Engineer: A tryptophan on one of the target's helices marks this site, with leucines and charged residues nearby. The target is a Pseudomonas protein containing a bacteriophage CI repressor helix-turn-helix domain.

Target: MSTNLLSPVLTRLKLLMGCETDAELSRALAISPQTLSSWKVRDSIPYSICIAIARQHACSLDWLLLGEPVQHRNADKDDWERDMLERLRTLSADDRQAVLLLIQDKQRIQQLEQQLSALAKHLPDTISR

Starting minibinder: MEEMLEEMAELLRRRYSEEDVRNLARDVRRSRDFPAAMRQNLEVLPEAVREELRRRFPQYFPQ

Modelled complex:
Amino acid sequence: MSTNLLSPVLTRLKLLMGCETDAELSRALAISPQTLSSWKVRDSIPYSICIAIARQHACSLDWLLLGEPVQHRNADKDDWERDMLERLRTLSADDRQAVLLLIQDKQRIQQLEQQLSALAKHLPDTISR
Amino acid sequence: MEEMLEEMAELLRRRYSEEDVRNLARDVRRSRDFPAAMRQNLEVLPEAVREELRRRFPQYFPQ
Repeated sequence: MSTNLLSPVLTRLKLLMGCETDAELSRALAISPQTLSSWKVRDSIPYSICIAIARQHACSLDWLLLGEPVQHRNADKDDWERDMLERLRTLSADDRQAVLLLIQDKQRIQQLEQQLSALAKHLPDTISR
Repeated sequence: MEEMLEEMAELLRRRYSEEDVRNLARDVRRSRDFPAAMRQNLEVLPEAVREELRRRFPQYFPQ
């Protein structure tokens, strides 16, 4: 049995609107429960409503409709990521490249630290140093 | 990953239908190679569920 195309969209709408049930969702969308049931029976995606809700919540339409990743929208709630992107935009191309190389170096150090931690787990639990 | 998805499903079954739980688990599983997508799909979970998952599986959450 093929998966309902509408079903994942309804799930994402519930999460965005803070709803747990179809009844709550129909109320939040200002539609009748019969309308919601009709969509489910026909596997019909309410594109106009999805567009309006995506705009209202500053949500990617690609994510809402398809589950596709978004480019640093509300997932960028961490001020650190937003600040980093903004600072990078003000740099010259050469300076951005230098920052990229520094990031790569730090990532390599992090990888080495993870490998060291894994090796420490292979050692007997000892008290000695 | 499968351990986190199973725990997520168990926590969500108390609030959402099995269909909704299945849909979310599929979205998170499909996004495992895309950290931003993974983060977004986990961020939309109810705070109580997200906090419990962060406590038990911090590797999938920022910070």

How do they meet?

Analyst: All structures and binding changes here come from computation, not measurement. The binder's second helix makes polar contacts with target Ser7, Thr11, Arg12 and Lys14, while its third lies against target Leu15, Trp63 and Pro69. Each mutant is compared with the reference, the best design so far.

Engineer: What do Asp20Thr and Asn23Asp do to the binder's second helix?

Analyst: The mutant is predicted to bind far worse, and has no reliable placement. Asp20 forms a salt bridge with target Lys14 and a hydrogen bond with Thr11, while Asn23 hydrogen-bonds to target Ser7 and Thr11. Threonine drops the charge and aspartate lacks the amide's hydrogen-bond donor, so either could be responsible.

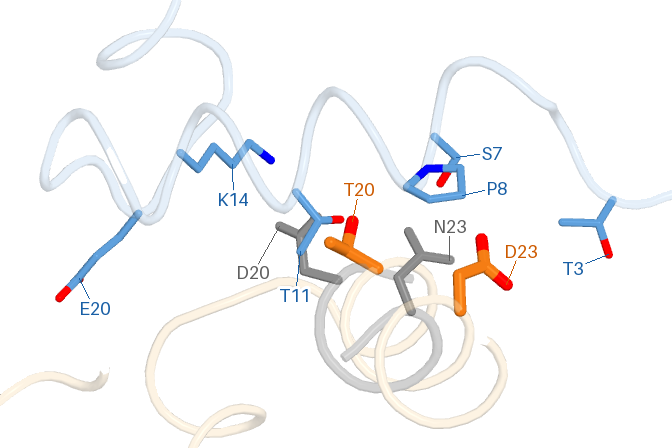
Asp20Thr and Asn23Asp overlaid on the reference pose near target Ser7, Thr11 and Lys14, with old side chains gray, new ones orange and target residues blue. Each close-up shows one of several predicted models, with close polar atoms joined by dashes; some don't hold up in repeat predictions, and the text doesn't count them.

Engineer: What about Tyr16Phe in a loop, with Gln40Trp on the third helix?

Analyst: The modelled interaction gets stronger, and this becomes the reference. Gln40 rests on target Trp63, whereas Trp40 also reaches Cys59 and Val70. Phe16 keeps tyrosine's contact with target Glu20 but loses Leu15. The broad indole ring plausibly covers more nonpolar surface, though the two substitutions aren't separated.

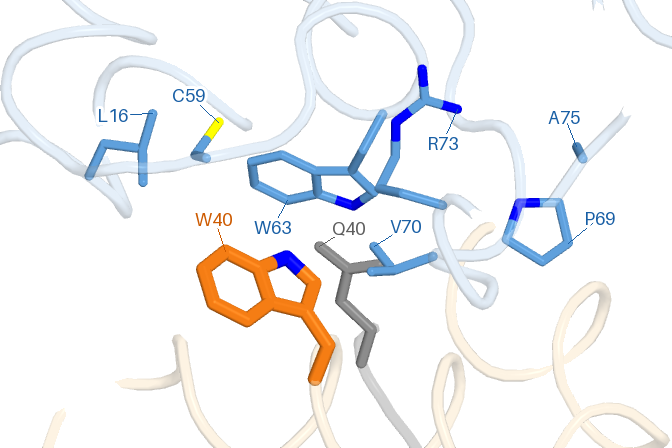
Gln40Trp beside target Cys59, Trp63 and Val70.

Engineer: And Ala37Phe with Glu43Gln, both on the third helix?

Analyst: The pair is predicted to be harmless but no help, so the reference stays. Ala37 touches target Pro69 and Val70, while Phe37 trades Val70 for Trp63, Gly67 and Glu68. Neither residue at binder position 43 makes lasting contact. Touching more of the target need not improve the prediction.

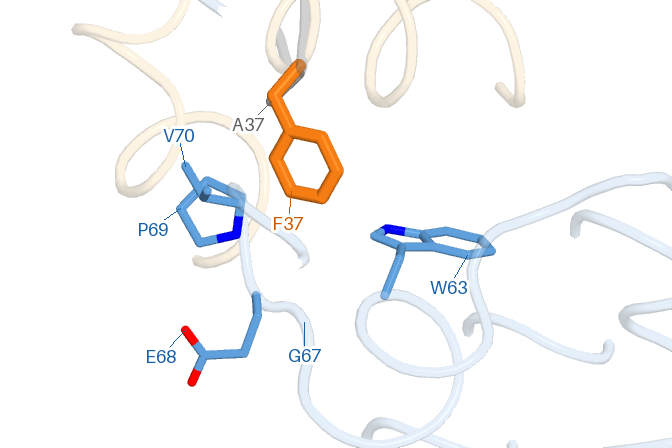
Ala37Phe near target Trp63, Gly67, Glu68 and Pro69, with the old binder overlaid on the new pose.

Engineer: How do Glu19Tyr and Arg26Met fare on the second helix?

Analyst: By the model, the mutant is far less likely to bind, and its position is uncertain. Glu19 hydrogen-bonds to target Ser7, which a bulky ring may be unable to do from there. Removing Arg26 should ease repulsion from target Arg12, but any such benefit is hidden.

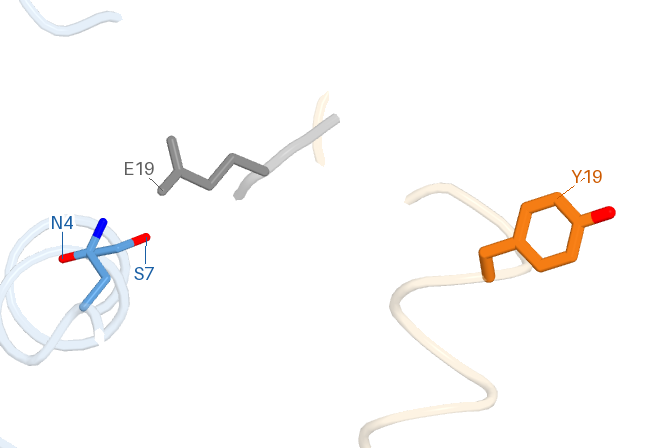
Glu19Tyr near target Asn4 and Ser7, overlaid on the reference pose.

Engineer: Suppose we combine Asp27Glu, Trp40Ala and Val44Leu?

Analyst: That is expected to hurt badly, leaving no dependable pose. Alanine removes the ring lying against target Cys59, Trp63 and Val70. Glutamate lengthens the salt-bridge partner of target Arg12, and leucine enlarges the side chain against target Leu15. Losing the ring is an obvious suspect, but all three could contribute.

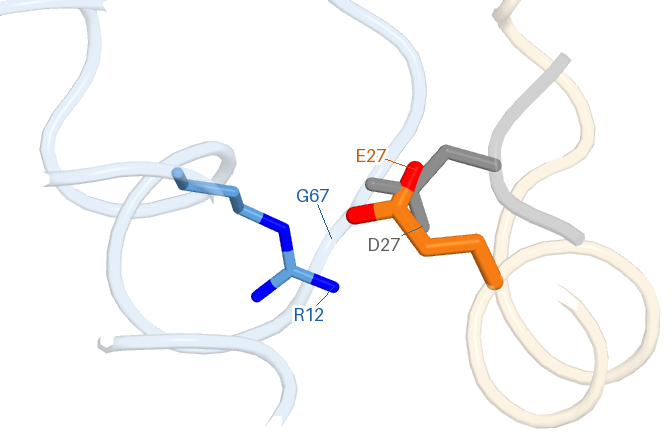
Asp27Glu near target Arg12 and Gly67, overlaid on the reference pose.

Engineer: What happens with Asp20Trp, Asp27Gln and Ala37Arg?

Analyst: Predicted binding is much worse, with no convincing arrangement. The mutant loses the acids paired with target Lys14 and Arg12, and puts a long, charged side chain where alanine meets target Pro69. Stripping negative charge from opposite these basic residues probably contributes.

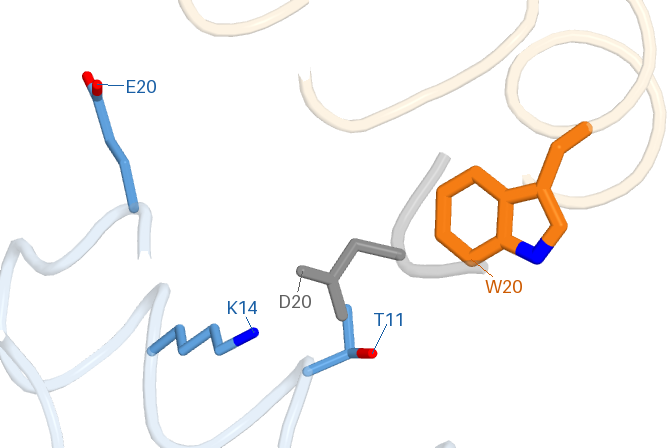
Asp20Trp near target Thr11, Lys14 and Glu20, overlaid on the reference pose.

Engineer: And Arg15Asn on the first helix, with Phe34Trp in a loop?

Analyst: The modelled interaction gets much weaker, and the binder's location is unresolved. Arg15 lies against target Glu20, and asparagine has neither its reach nor its complementary charge. Phe34 rests on target Pro69, where a larger ring may fit poorly.

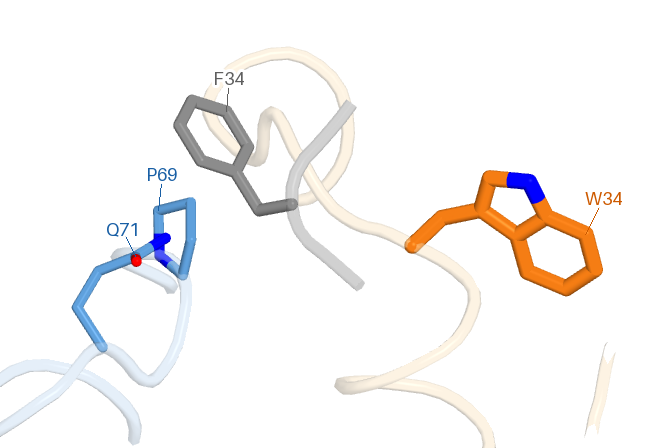
Phe34Trp near target Pro69 and Gln71, overlaid on the reference pose.

Engineer: What of Arg26Phe with Ala36His?

Analyst: Together they are predicted to be very harmful, with no trustworthy pose. The contacts don't explain it, since Arg26 only sits near the like charge of target Arg12, and Ala36 has no consistent partner on the target.

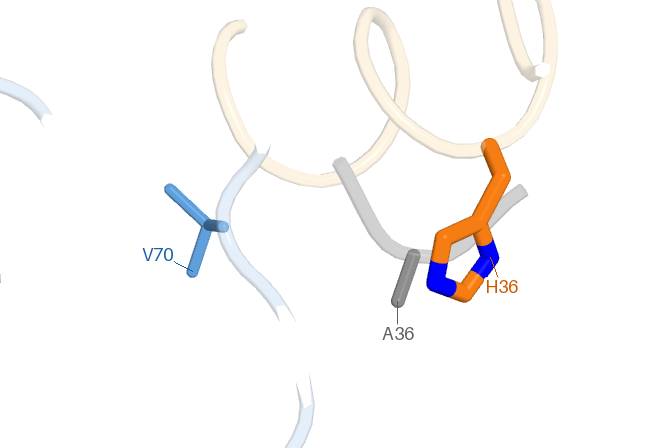
Ala36His near target Val70, overlaid on the reference pose.

Engineer: How about Phe16Leu and Val44Asn?

Analyst: This mutant is predicted to bind far worse, and cannot be placed reliably. Leucine replaces the flat ring against target Glu20, while asparagine puts a polar amide where valine meets target Leu15. Burying an amide without a hydrogen-bond partner is generally costly, though either substitution may matter.

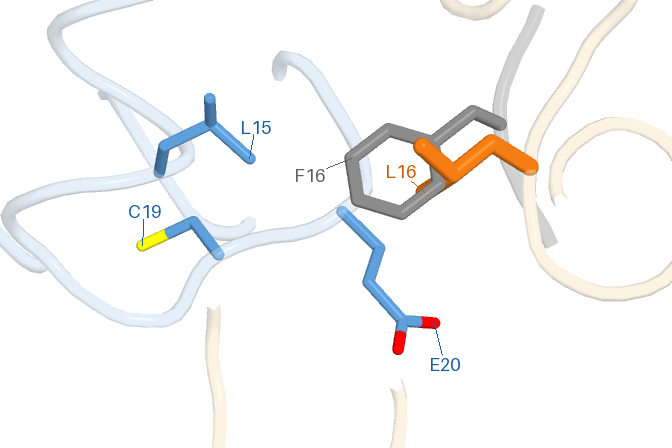
Phe16Leu near target Leu15, Cys19 and Glu20, overlaid on the reference pose.

Engineer: And Phe16Tyr with Val44Ala?

Analyst: The pair is expected to hurt greatly, and the binder shifts. Tyr16 adds contacts with target Lys14, Leu15 and Cys19, including a hydrogen bond to the Cys19 backbone. However, Ala44 touches target Trp63 instead of Leu15, binder Asn41 loses its hydrogen bond to Trp63, and binder Ala37 leaves target Pro69. The smaller alanine may let the third helix slip, although its effect isn't isolated.

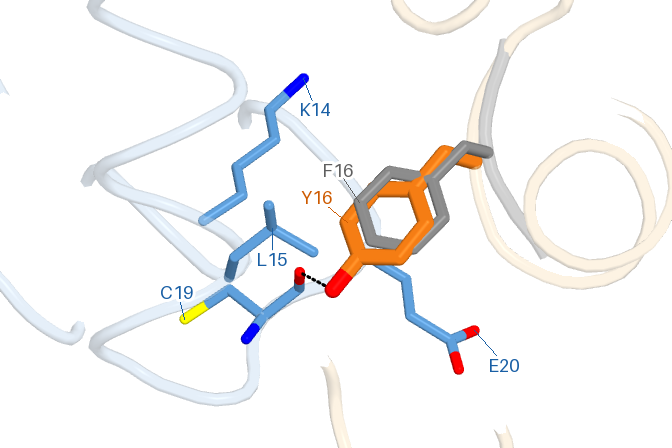
Phe16Tyr near target Lys14, Leu15, Cys19 and Glu20, with the old binder overlaid on the new pose.

Engineer: What if Leu24Gln, on the second helix, joins Ala37Phe and Glu43Gln?

Analyst: The mutant is more likely to bind, by the model, and becomes the reference with all three substitutions. Phe37 lies against target Trp63, Glu68 and Pro69, and Gln43 still has no regular contact. That pair alone makes no appreciable difference, so Leu24Gln tips the balance in this background. Its contacts don't say why: leucine sits against target Thr11 and Leu15, while glutamine only grazes them.

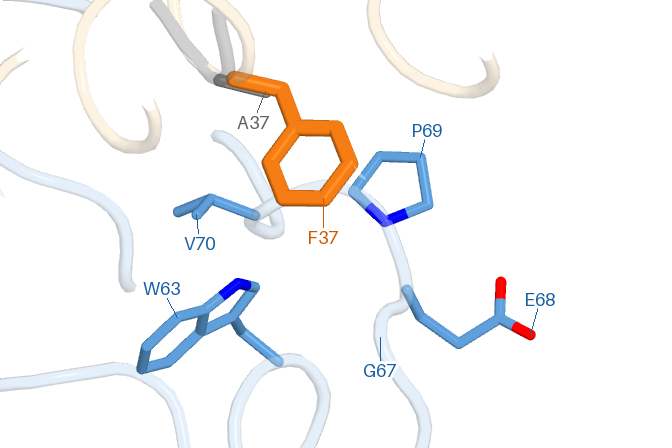
Ala37Phe near target Trp63, Glu68 and Pro69, with the old binder overlaid on the new pose.

Engineer: From there, what do Arg26Tyr, Arg30Tyr and Gln43His do?

Analyst: They weaken the modelled interaction sharply, and no clear pose emerges. Arg26 only brushes target Pro8, and Gln43 has no steady partner. Arg30, despite being near target Arg12, hydrogen-bonds to the backbone of target Leu66 and Gly67. Arginine suits backbone carbonyls, so losing it is a plausible cause.

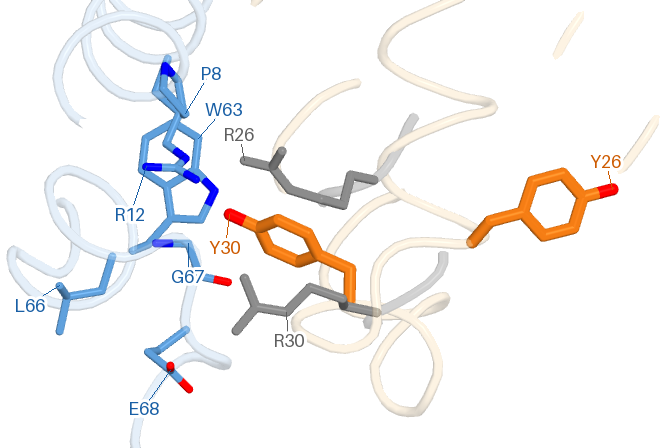
Arg26Tyr and Arg30Tyr near target Pro8, Arg12, Leu66 and Gly67, overlaid on the reference pose.

Engineer: And Glu19Thr with Phe37Val?

Analyst: Binding is predicted to be far worse, with the placement in doubt. Glu19 hydrogen-bonds to target Asn4 and Ser7, which threonine may be too short to reach. Valine removes the ring against target Trp63 and Pro69, but earlier references manage with alanine there, so lost bulk is an incomplete explanation.

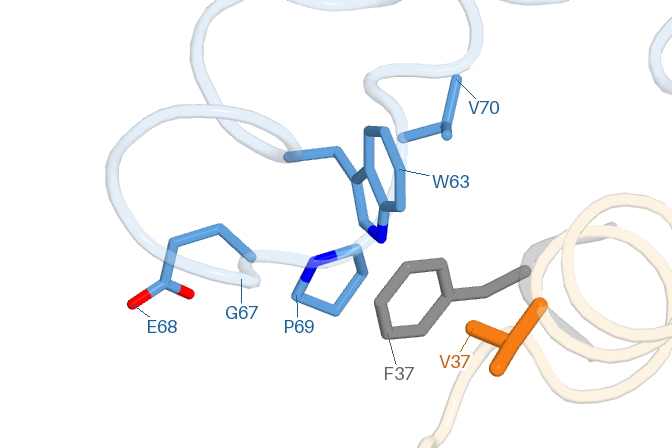
Phe37Val near target Trp63, Glu68 and Pro69, overlaid on the reference pose.

Engineer: What comes of Arg15His and Gln43Arg?

Analyst: The model makes this mutant much less likely to bind and finds no firm pose. Arg15 forms a salt bridge with target Glu20, which the shorter, mostly neutral histidine would struggle to keep. Gln43 has no lasting contact to lose, though the added arginine could have its own cost.

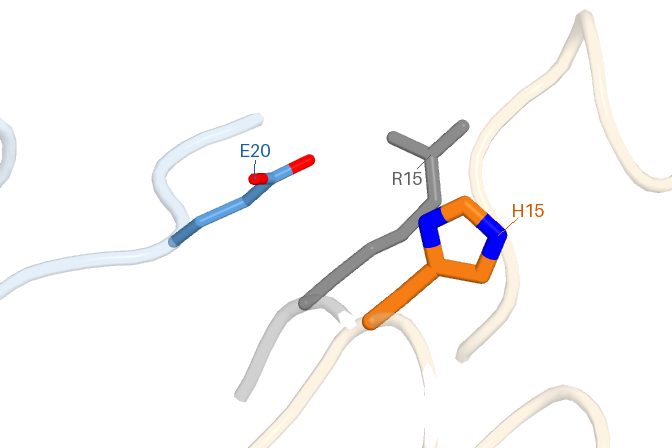
Arg15His near target Glu20, overlaid on the reference pose.

Engineer: How do Gln43His and Val44Leu do together?

Analyst: They are predicted to be very harmful, leaving the complex poorly defined. Val44 fits against target Leu15 and Trp63, and leucine may crowd that spot. Still, both mutants containing His43 fare badly, so it cannot be cleared.

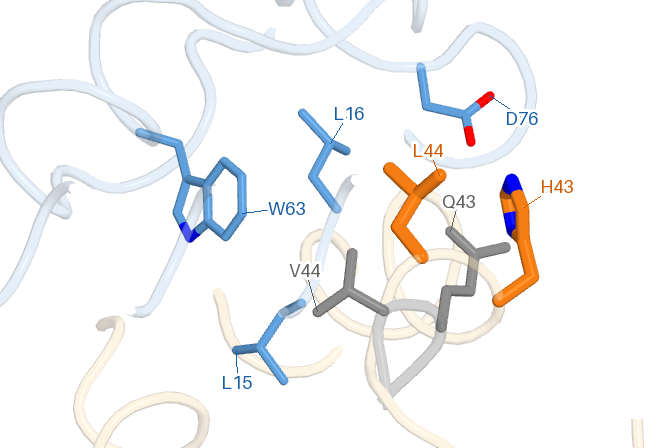
Gln43His and Val44Leu near target Leu15, Leu16 and Trp63, overlaid on the reference pose.

Engineer: What about Phe16Leu with Phe34Tyr?

Analyst: The modelled interaction is far weaker, with no settled placement. Phe16 now touches target Leu15 as well as Glu20, and leucine may cover them less well. Tyrosine adds a hydroxyl to the ring on target Pro69. Leu16 again accompanies a large loss, but never appears alone.

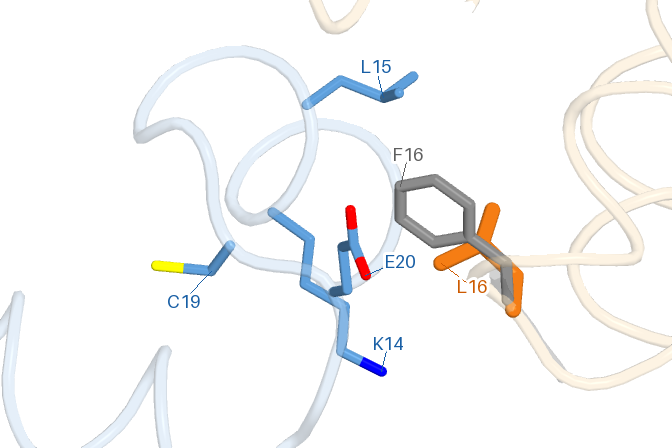
Phe16Leu near target Leu15 and Glu20, overlaid on the reference pose.

Engineer: And Met8Tyr, Asp20Thr and Met38Tyr?

Analyst: These are expected to hurt severely, and no credible pose results. Threonine again removes the charge paired with target Lys14. Neither methionine consistently touches the target, though tyrosines there might disturb the binder's own packing.

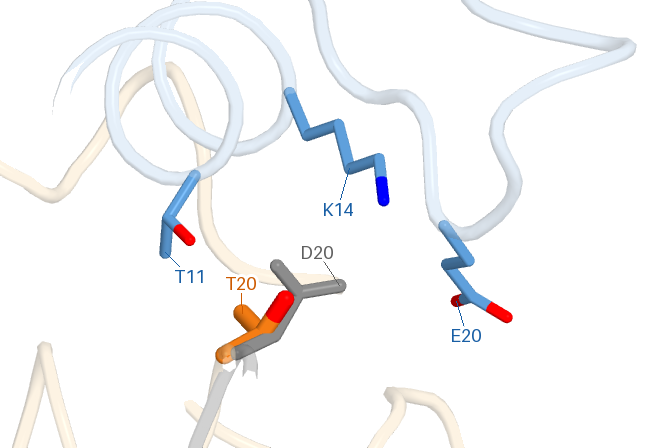
Asp20Thr near target Thr11, Lys14 and Glu20, overlaid on the reference pose.

Engineer: Which design is best overall?

Analyst: The one carrying Tyr16Phe, Leu24Gln, Ala37Phe, Gln40Trp and Glu43Gln. It is predicted to bind far better than the start, with a confidently modelled interface.

Final design: MEEMLEEMAELLRRRFSEEDVRNQARDVRRSRDFPAFMRWNLQVLPEAVREELRRRFPQYFPQ

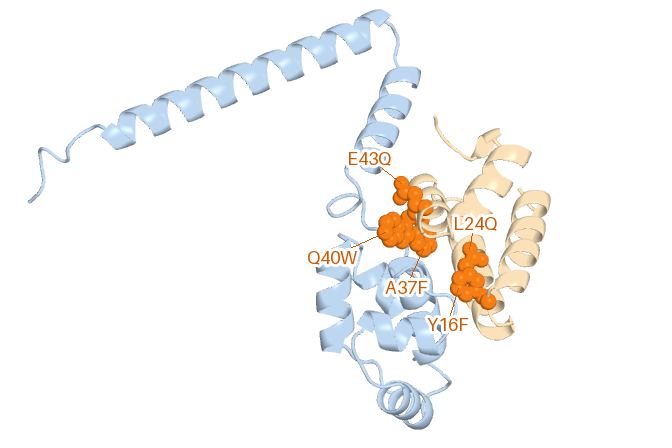
The whole final complex, with the target pale blue, the binder pale orange and side chains that differ from the start as orange spheres.

Engineer: So what does this target want from a binder?

Analyst: The predictions favor nonpolar cover around target Trp63 and Leu15, supplied by a broad Trp40, a compact Val44 and Phe16. Binder Phe34 and Phe37 extend it over target Pro69, although the ring at 37 shows no clear benefit of its own. At binder position 24, glutamine is favored over leucine in this background.

Alongside, they favor matched polar partners: binder Asp20 for target Lys14 and Thr11, binder Asp27 for target Arg12, and binder Arg15 for target Glu20. Binder Glu19 and Asn23 hydrogen-bond around target Ser7, and binder Arg30 reaches the backbone of target Leu66 and Gly67.

They argue against removing those charges, shrinking Trp40, or replacing Val44 with something larger, smaller or polar. Because every mutant combines substitutions, these warnings are firmer for the combinations than for any single position.